Researcher: The target is a winged helix-turn-helix transcriptional regulator from Desulfitobacteriaceae. The site is mostly helical, with some loops and a little strand, and the binder is an antibody Fv.

Target sequence: MITEDSKIIYKHMMTFMGLFHEKFVQPFRSELAPHSNLKKNHFKIINILFIEKTLTLTEISKALDIEKGSLTSLIDNLVEREMVIRSNDPNDRRKQLISLSPKGQEEMVRIIDFYIDKMSEYLERFEREEVKEFRSNLEKSVDFLKKL

Starting heavy and light chains: VH: QVQLPESGPRLVKPSETLSLTCSVSGESIFKGFAQGTWIRQHPGKGLEWIGNISPFGHAFYSPSLKTRLTISIDTSKNQFYLRLNSATAADTAVYYCARISTDPFFFGFAGSSEIVWGQGTTVTVSS VL: DIVMTQSPLSLPVTPGEPASISCRSSQSIPKSYYFSSIDWYLQKPGQSPQLLIYLGSYRASGVPDRFSGSGSGTYFTLKISRVEAEDVGVYYCMQELLHIKTFGQGTKVEIK

Computed backbone of the complex, before any changes:
Amino acid sequence: MITEDSKIIYKHMMTFMGLFHEKFVQPFRSELAPHSNLKKNHFKIINILFIEKTLTLTEISKALDIEKGSLTSLIDNLVEREMVIRSNDPNDRRKQLISLSPKGQEEMVRIIDFYIDKMSEYLERFEREEVKEFRSNLEKSVDFLKKL
Amino acid sequence: QVQLPESGPRLVKPSETLSLTCSVSGESIFKGFAQGTWIRQHPGKGLEWIGNISPFGHAFYSPSLKTRLTISIDTSKNQFYLRLNSATAADTAVYYCARISTDPFFFGFAGSSEIVWGQGTTVTVSS
Amino acid sequence: DIVMTQSPLSLPVTPGEPASISCRSSQSIPKSYYFSSIDWYLQKPGQSPQLLIYLGSYRASGVPDRFSGSGSGTYFTLKISRVEAEDVGVYYCMQELLHIKTFGQGTKVEIK
């Protein structure tokens, strides 16, 4: 029955997200984040700019649910640290665009490398065929979700 | 199935504006983290990136074309557009539109990049 | 602007043999141990380009495992472990830096 499958799929997806947070996000915050001198909300801003490429302050405020006054302070700090840059919107000169600097993109690369290193650490104690099976199952799951 | 037909005048006079429309069918061009893209290919030459437009309407332009270039979007029509002012014979090319999709990026993961291309349209700039 | 220089520009191949195409960037791409901002495309005769490799080494959906990408810094390589007749066409590398995309000149792969 579709309703029963929906309940089971939802439960597994939520469990997956929780485990991802425990195995990857928590170590990232405790191991990498302190060395970067960046706060939680700085990483949120850098991450959304990596995905969306550029956004106005209003768009970031809405996407991350961060009050504009606080966001302005966070963005000023990131500009001072050379992690983001401000530019004029070529389609609307009244608006400033926020985007990652070269240093900001390098930091995202370091974050990604951290996650891959952590995965390699976890997988080291498993048999190669078990790891390949996990990889294959994950690929199939992702392919299915892309159809939605 | 997503399709991206390009349309617009195939012949443009020098100094006039080259204008093209990319019509996206089968899915919203902006579902998820998709971007609209323009790429051209000069006769017997390689690919040249023209620019992108984000779901928020923010455009990114090739530095060599930036001063003449406007890329825009109409979400209600599921279309995005290319305008290249002051056309010259050097702008003669096959013009492709494309939809670039990036998988959601969560806590530093690199996303997959998928591209769906239009079939291309030849634009000639000549008197 | 970044300049991407491909080598060779023309590559005659025999089916069943390996092939290698290189791409050099005029600017260093941000370092990673696992990936780079280099994509590889194939344009078969009379077709629109198709993505083969993204982020330096990830194969796009449906791309056979005979295709692999590697490299870092300013030097990147696409390898075909055993060329098949269907692999003919023009191969392009493409780098993205700060939202600006730049294609190499292309490498034409042909059957001898």

Modeller: All structures and changes in binding here are computed from modelled interfaces, not measured. Numbering is sequential along each chain. Binder residues are marked heavy or light; the others belong to the target.

Researcher: The first round changes light Ser32 in CDR-L1 to Phe. The serine hydrogen-bonds to the target's Asp113. What happens?

Modeller: This is expected to hurt badly, and the variant cannot be placed reliably. Phenylalanine has no hydroxyl to offer the carboxylate, and its ring may be too bulky here.

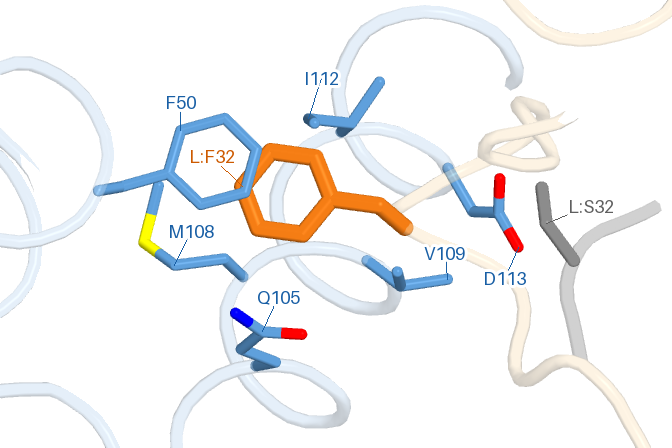
Light Ser32 to Phe, overlaid on the earlier pose near Val109 and Asp113, with the old side chain gray, the new one orange and target residues blue. Only one of the repeated predictions is pictured each time, with dashes for its possible hydrogen bonds; the discussion ignores those that don't recur across predictions.

Researcher: What about heavy Tyr61 to Ile, heavy Phe107 to Leu and light Phe35 to Leu? The first has no stable contact, the second rests against Tyr115, and the third against Val109 and Ile112.

Modeller: The set scores below the start, with no dependable pose. The leucines may cover less hydrophobic surface than the rings, though no single mutation can be blamed.

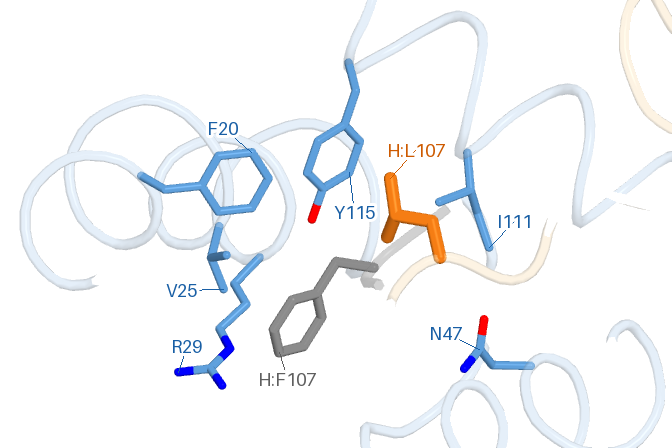
Heavy Phe107 to Leu, with the target's Phe20, Asn47 and Tyr115.

Researcher: And light Leu98 to Gly? That CDR-L3 leucine leans on Pro102.

Modeller: It ranks worse, and its placement is uncertain. Glycine removes the side chain and may make the loop too flexible.

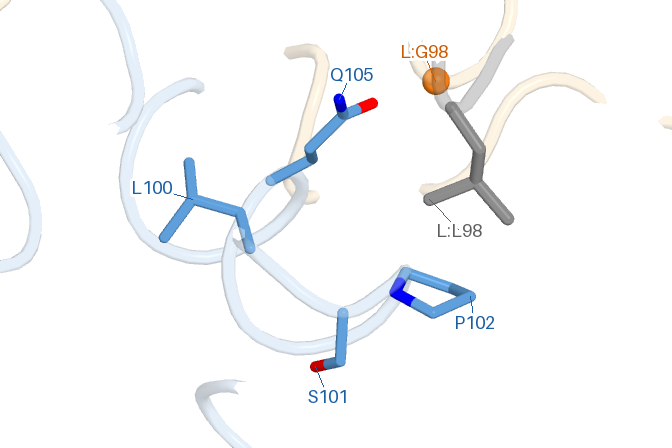
Light Leu98 to Gly, overlaid on the earlier pose beside Pro102 and Gln105.

Researcher: Take heavy Phe60 to Trp with light Ser32 to Arg. The CDR-H2 phenylalanine contacts Lys53 and Thr54, while the serine bonds to Asp113.

Modeller: The pair is predicted to be very damaging, leaving no trustworthy pose. Arginine could in principle pair with aspartate, but both large replacements for light Ser32 fare poorly, suggesting limited room. The tryptophan may contribute too.

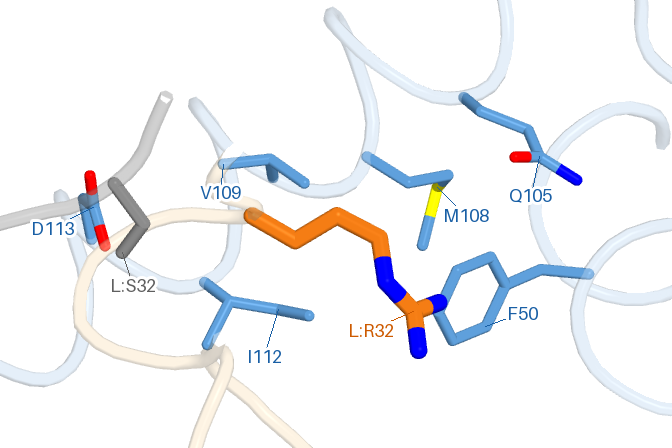
Light Ser32 to Arg, overlaid on the earlier pose near Val109 and Asp113.

Researcher: How about heavy His58 to Tyr, heavy Phe105 to Leu and heavy Ser112 to Thr? The histidine sits against Thr54, Glu59 and Leu97 and hydrogen-bonds to Glu59. The other two graze Ile51 and Lys146, respectively.

Modeller: These are expected to reduce affinity, and the new contacts are unclear. Perhaps the longer tyrosine cannot reproduce the histidine's fit.

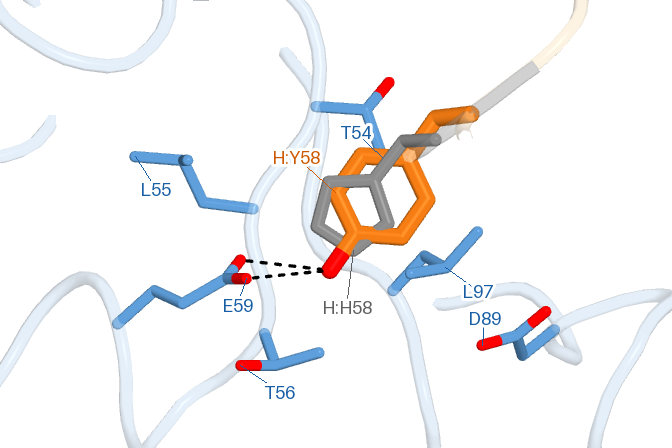
Heavy His58 to Tyr, with the target's Thr54, Glu59 and Leu97.

Researcher: Heavy Phe107 and heavy Phe109, in CDR-H3, both lie against Tyr115. Suppose they become Tyr and Leu, respectively?

Modeller: That scores below the start, without a settled pose. Adding a hydroxyl to one ring and removing the other ring may disturb an aromatic cluster.

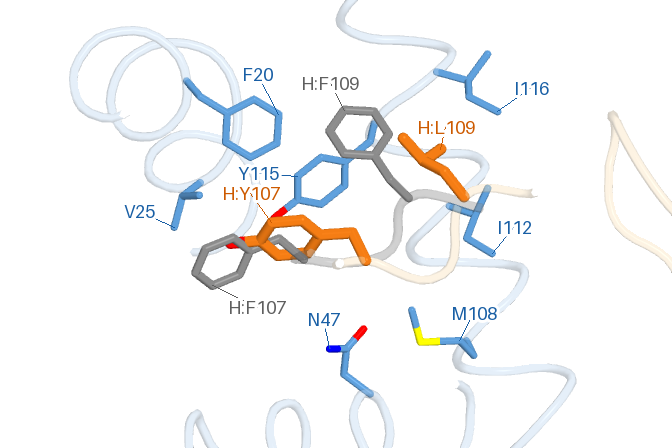
Heavy Phe107 to Tyr and heavy Phe109 to Leu, near Ile112 and Tyr115.

Researcher: Now heavy Phe56 to Thr, heavy His58 to Arg and heavy Ser112 to Arg. The phenylalanine covers Glu52, Leu55 and Glu59, the histidine bonds to Glu59, and the serine brushes Lys146.

Modeller: The variant ranks far worse and has no reliable pose. Threonine probably covers less surface, and arginine near Lys146 could be repelled.

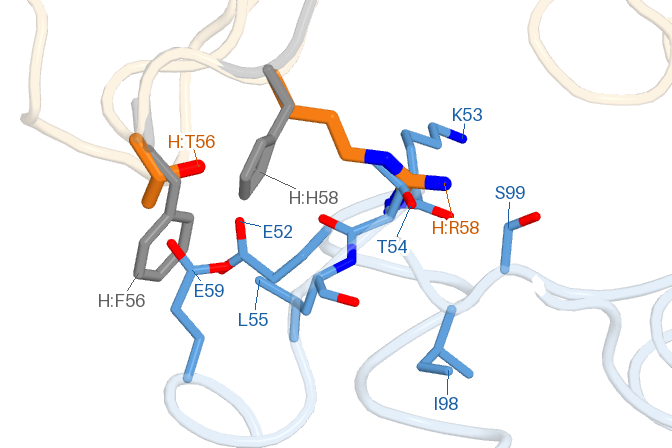
Heavy His58 to Arg and heavy Phe56 to Thr, overlaid on the earlier pose near Glu52, Leu55 and Glu59.

Researcher: Consider heavy Glu114 to Ala, light Tyr34 to Met and light Leu98 to Phe. The glutamate has no lasting contact, and the leucine meets Pro102. The tyrosine lies along Asp113, Ile116 and Asp117, hydrogen-bonding to Asp117.

Modeller: A large loss of affinity is expected, and the pose is unresolved. Methionine lacks tyrosine's ring and hydroxyl, which is one plausible cause.

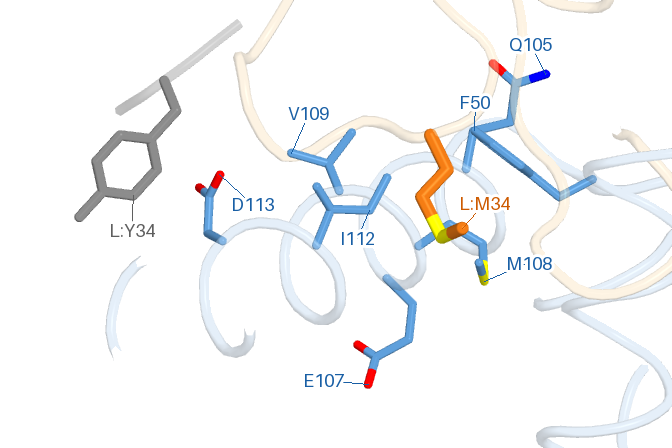
Light Tyr34 to Met, overlaid on the earlier pose near Ile112 and Asp113.

Researcher: What if light Leu98, against Pro102, becomes Gln?

Modeller: That is expected to help, and it becomes the current lead. Glutamine only skims Pro102, so the contacts don't explain the gain. A polar side chain may suit a partly exposed edge while restraining the backbone more than glycine does.

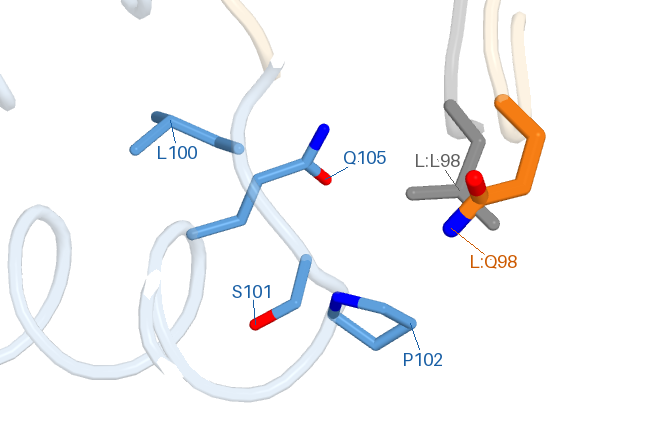
Light Leu98 to Gln, beside the target's Pro102 and Gln105.

Researcher: On that lead, what about heavy His58 to Val and heavy Phe107 to Met? The histidine retains its contacts, including the Glu59 bond, while the phenylalanine now has no steady partner.

Modeller: This scores far below the current lead and cannot be positioned with confidence. Valine cannot make that hydrogen bond, although the methionine's share is unknown.

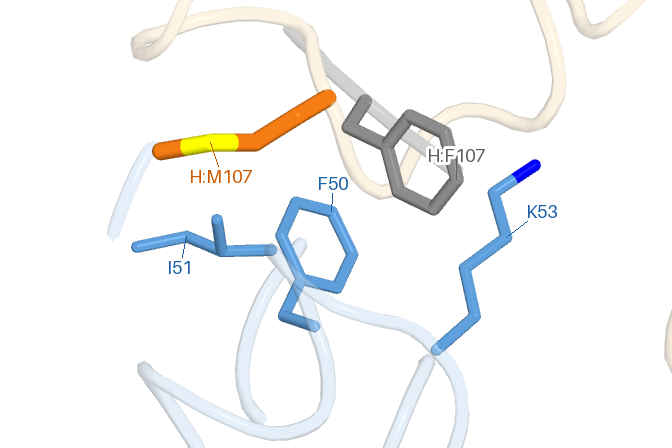
Heavy Phe107 to Met, with the target's Phe50, Ile51 and Lys53.

Researcher: Next come heavy Phe56 to Tyr and light Tyr33 to Lys. The first contacts Glu52, Leu55 and Glu59; the second bonds to Asp113 through its backbone.

Modeller: Together they are expected to enhance affinity, and both are carried forward. Heavy Tyr56 keeps the same neighbours. Light Lys33 keeps the backbone bond, settles against Asp113 and adds a salt bridge to Asp117. Complementing this acidic patch is a likely reason, though neither mutation is tested alone.

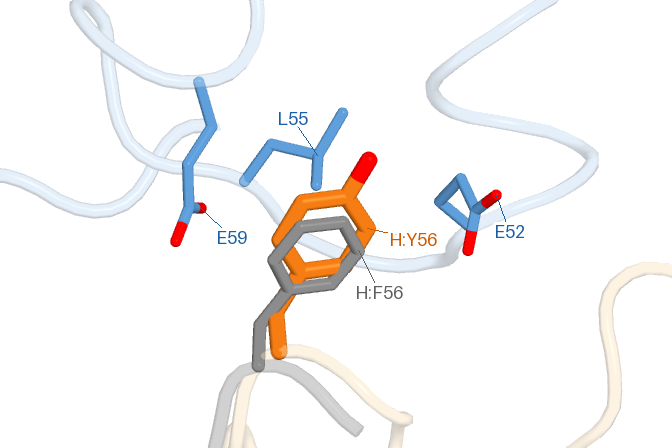
Heavy Phe56 to Tyr, with the target's Glu52, Leu55 and Glu59.

Researcher: And heavy Ser113 to Met, light Pro30 to Ala and light Lys33 to Arg? The serine grazes Lys146, the proline meets Glu106, and the lysine engages Asp113 and Asp117.

Modeller: They rank worse than the current lead. Arginine forms salt bridges with both aspartates, but the other two positions lose contact. The pose shifts: heavy Phe33 trades Ile51 for Ile48, Leu55 and Ala63, while CDR-H2 loses contacts with Thr54 and Leu55. The extra salt bridge apparently cannot compensate.

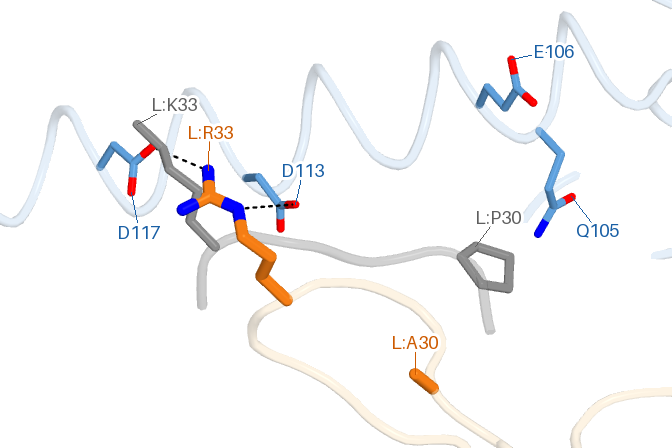
Light Lys33 to Arg and light Pro30 to Ala, near Glu106, Asp113 and Asp117.

Researcher: How do heavy Tyr56 to Arg, light Lys33 to His and light Glu96 to Tyr fare? The tyrosine covers Glu52, Leu55 and Glu59, the lysine pairs with Asp117, and the glutamate with Lys53.

Modeller: They are predicted to be highly damaging. Arginine gains a salt bridge to Glu52 but leaves Glu59. Both light-chain salt bridges vanish, and heavy Phe60 loses Lys53. Those losses probably outweigh the new pairing.

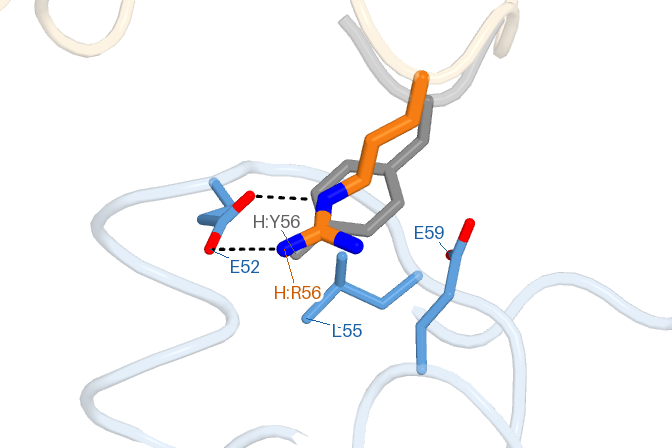
Heavy Tyr56 to Arg, with the target's Glu52, Leu55 and Glu59.

Researcher: Take heavy Asp103 to Gly and heavy Phe106 to Val. The aspartate forms a salt bridge with Lys146, and the phenylalanine's backbone bonds to Asn47.

Modeller: The pair is expected to hurt. Glycine makes no stable contact and valine only brushes Asn47. A shifted pose adds heavy-chain hydrogen bonds to Glu52 and Glu59 but loses contacts with Ile51, Thr54 and Leu55. CDR-H3 may have lost two anchors.

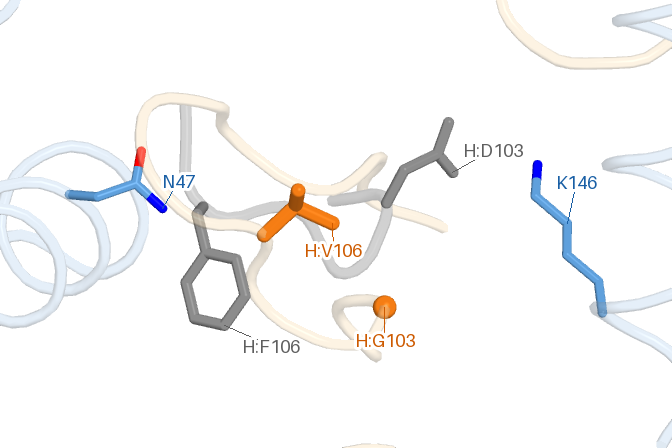
Heavy Phe106 to Val and heavy Asp103 to Gly, near Asn47 and Lys146.

Researcher: What about heavy Phe106 to Thr, heavy Phe107 to Leu and light Tyr34 to Lys? Both phenylalanines now bond to Asn47 through their backbones, and the second touches Tyr115. The tyrosine spans Asp113, Ile116 and Asp117.

Modeller: This scores below the current lead. The Asn47 bonds disappear, threonine grazes Phe50, and leucine moves to Phe50 and Ile112. The new lysine keeps Ile116 and pairs with Asp117, but it and light Lys33 no longer rest against Asp113. Charge may not make up for three lost rings.

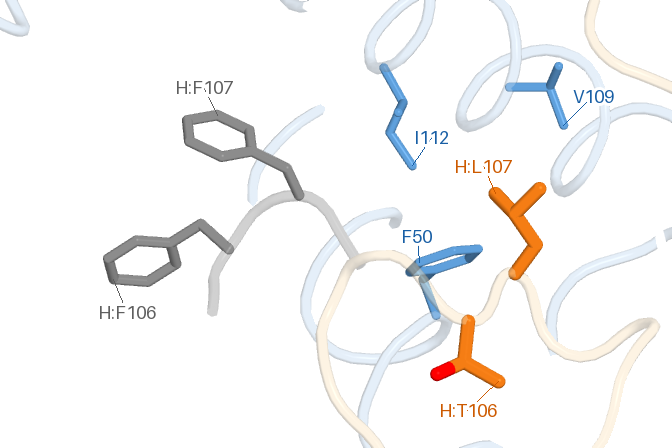
Heavy Phe107 to Leu and heavy Phe106 to Thr, with the old binder overlaid on the new pose near Phe50 and Ile112.

Researcher: Consider heavy Phe33 to Tyr, light Ser37 to Leu and light His99 to Gln. The CDR-H1 phenylalanine contacts Ile51 and Glu52, the serine has no steady partner, and the histidine lies against Lys53.

Modeller: The combination is predicted to be advantageous and is kept. Tyrosine only skims Glu52, glutamine stays against Lys53, and leucine reaches Phe50. As the pose shifts, heavy Phe107 gains Phe28 and Phe43, and light Phe35 gains Val109. CDR-H2 loses some contacts, including the heavy His58 bond to Glu59. Broader hydrophobic contact may explain the gain, but the credit cannot be divided.

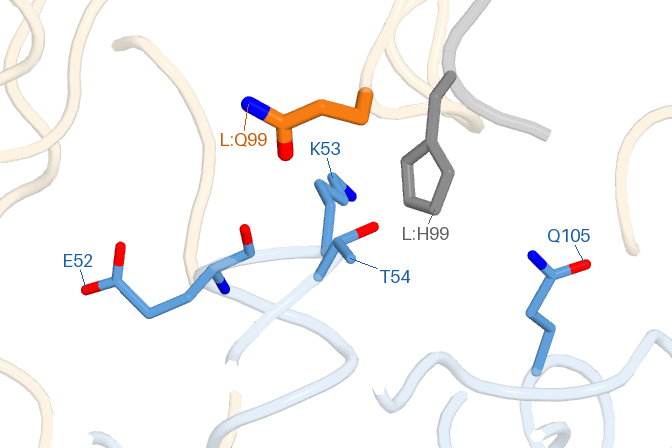
Light His99 to Gln, near the target's Lys53, Thr54 and Gln105.

Researcher: Which design is best overall?

Modeller: That one. It carries heavy Phe33 to Tyr and Phe56 to Tyr, plus light Tyr33 to Lys, Ser37 to Leu, Leu98 to Gln and His99 to Gln. It ranks far better than the start, with moderate confidence in the predicted interface.

Final sequences: VH: QVQLPESGPRLVKPSETLSLTCSVSGESIFKGYAQGTWIRQHPGKGLEWIGNISPYGHAFYSPSLKTRLTISIDTSKNQFYLRLNSATAADTAVYYCARISTDPFFFGFAGSSEIVWGQGTTVTVSS VL: DIVMTQSPLSLPVTPGEPASISCRSSQSIPKSKYFSLIDWYLQKPGQSPQLLIYLGSYRASGVPDRFSGSGSGTYFTLKISRVEAEDVGVYYCMQELQQIKTFGQGTKVEIK

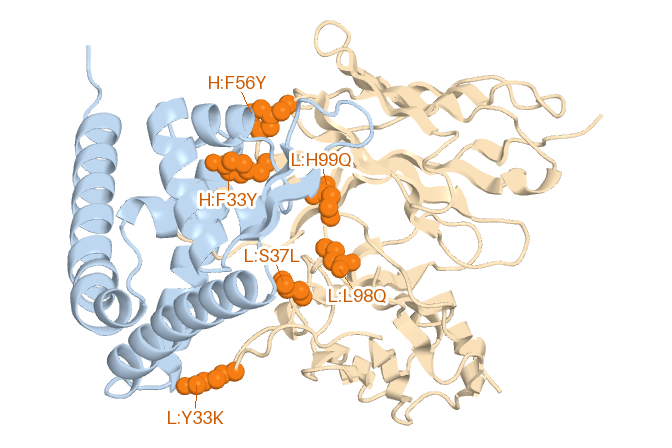
The whole final complex, with the target pale blue, the binder pale orange and the mutated side chains as orange spheres.

Researcher: So what does this target want from a binder?

Modeller: The predictions favor hydrophobic cover with polar partners around it. Heavy Phe106, Phe107 and Phe109 meet the target's Phe20, Phe28, Phe43 and Ile112, while light Phe35 and Leu37 cover Phe50. At the acidic Asp113 and Asp117, they favor a small hydrogen-bonding residue at light 32, lysine at light 33 and tyrosine at light 34. They also favor rings at heavy 56, 58 and 60, near Thr54, Glu59 and Leu97, aspartate at heavy 103 for Lys146, and glutamine at light 98.

The clearest things to avoid are bulk at light 32 and glycine at light 98. Removing interface rings or giving up existing salt bridges also looks unfavorable, although that evidence comes from combined mutations.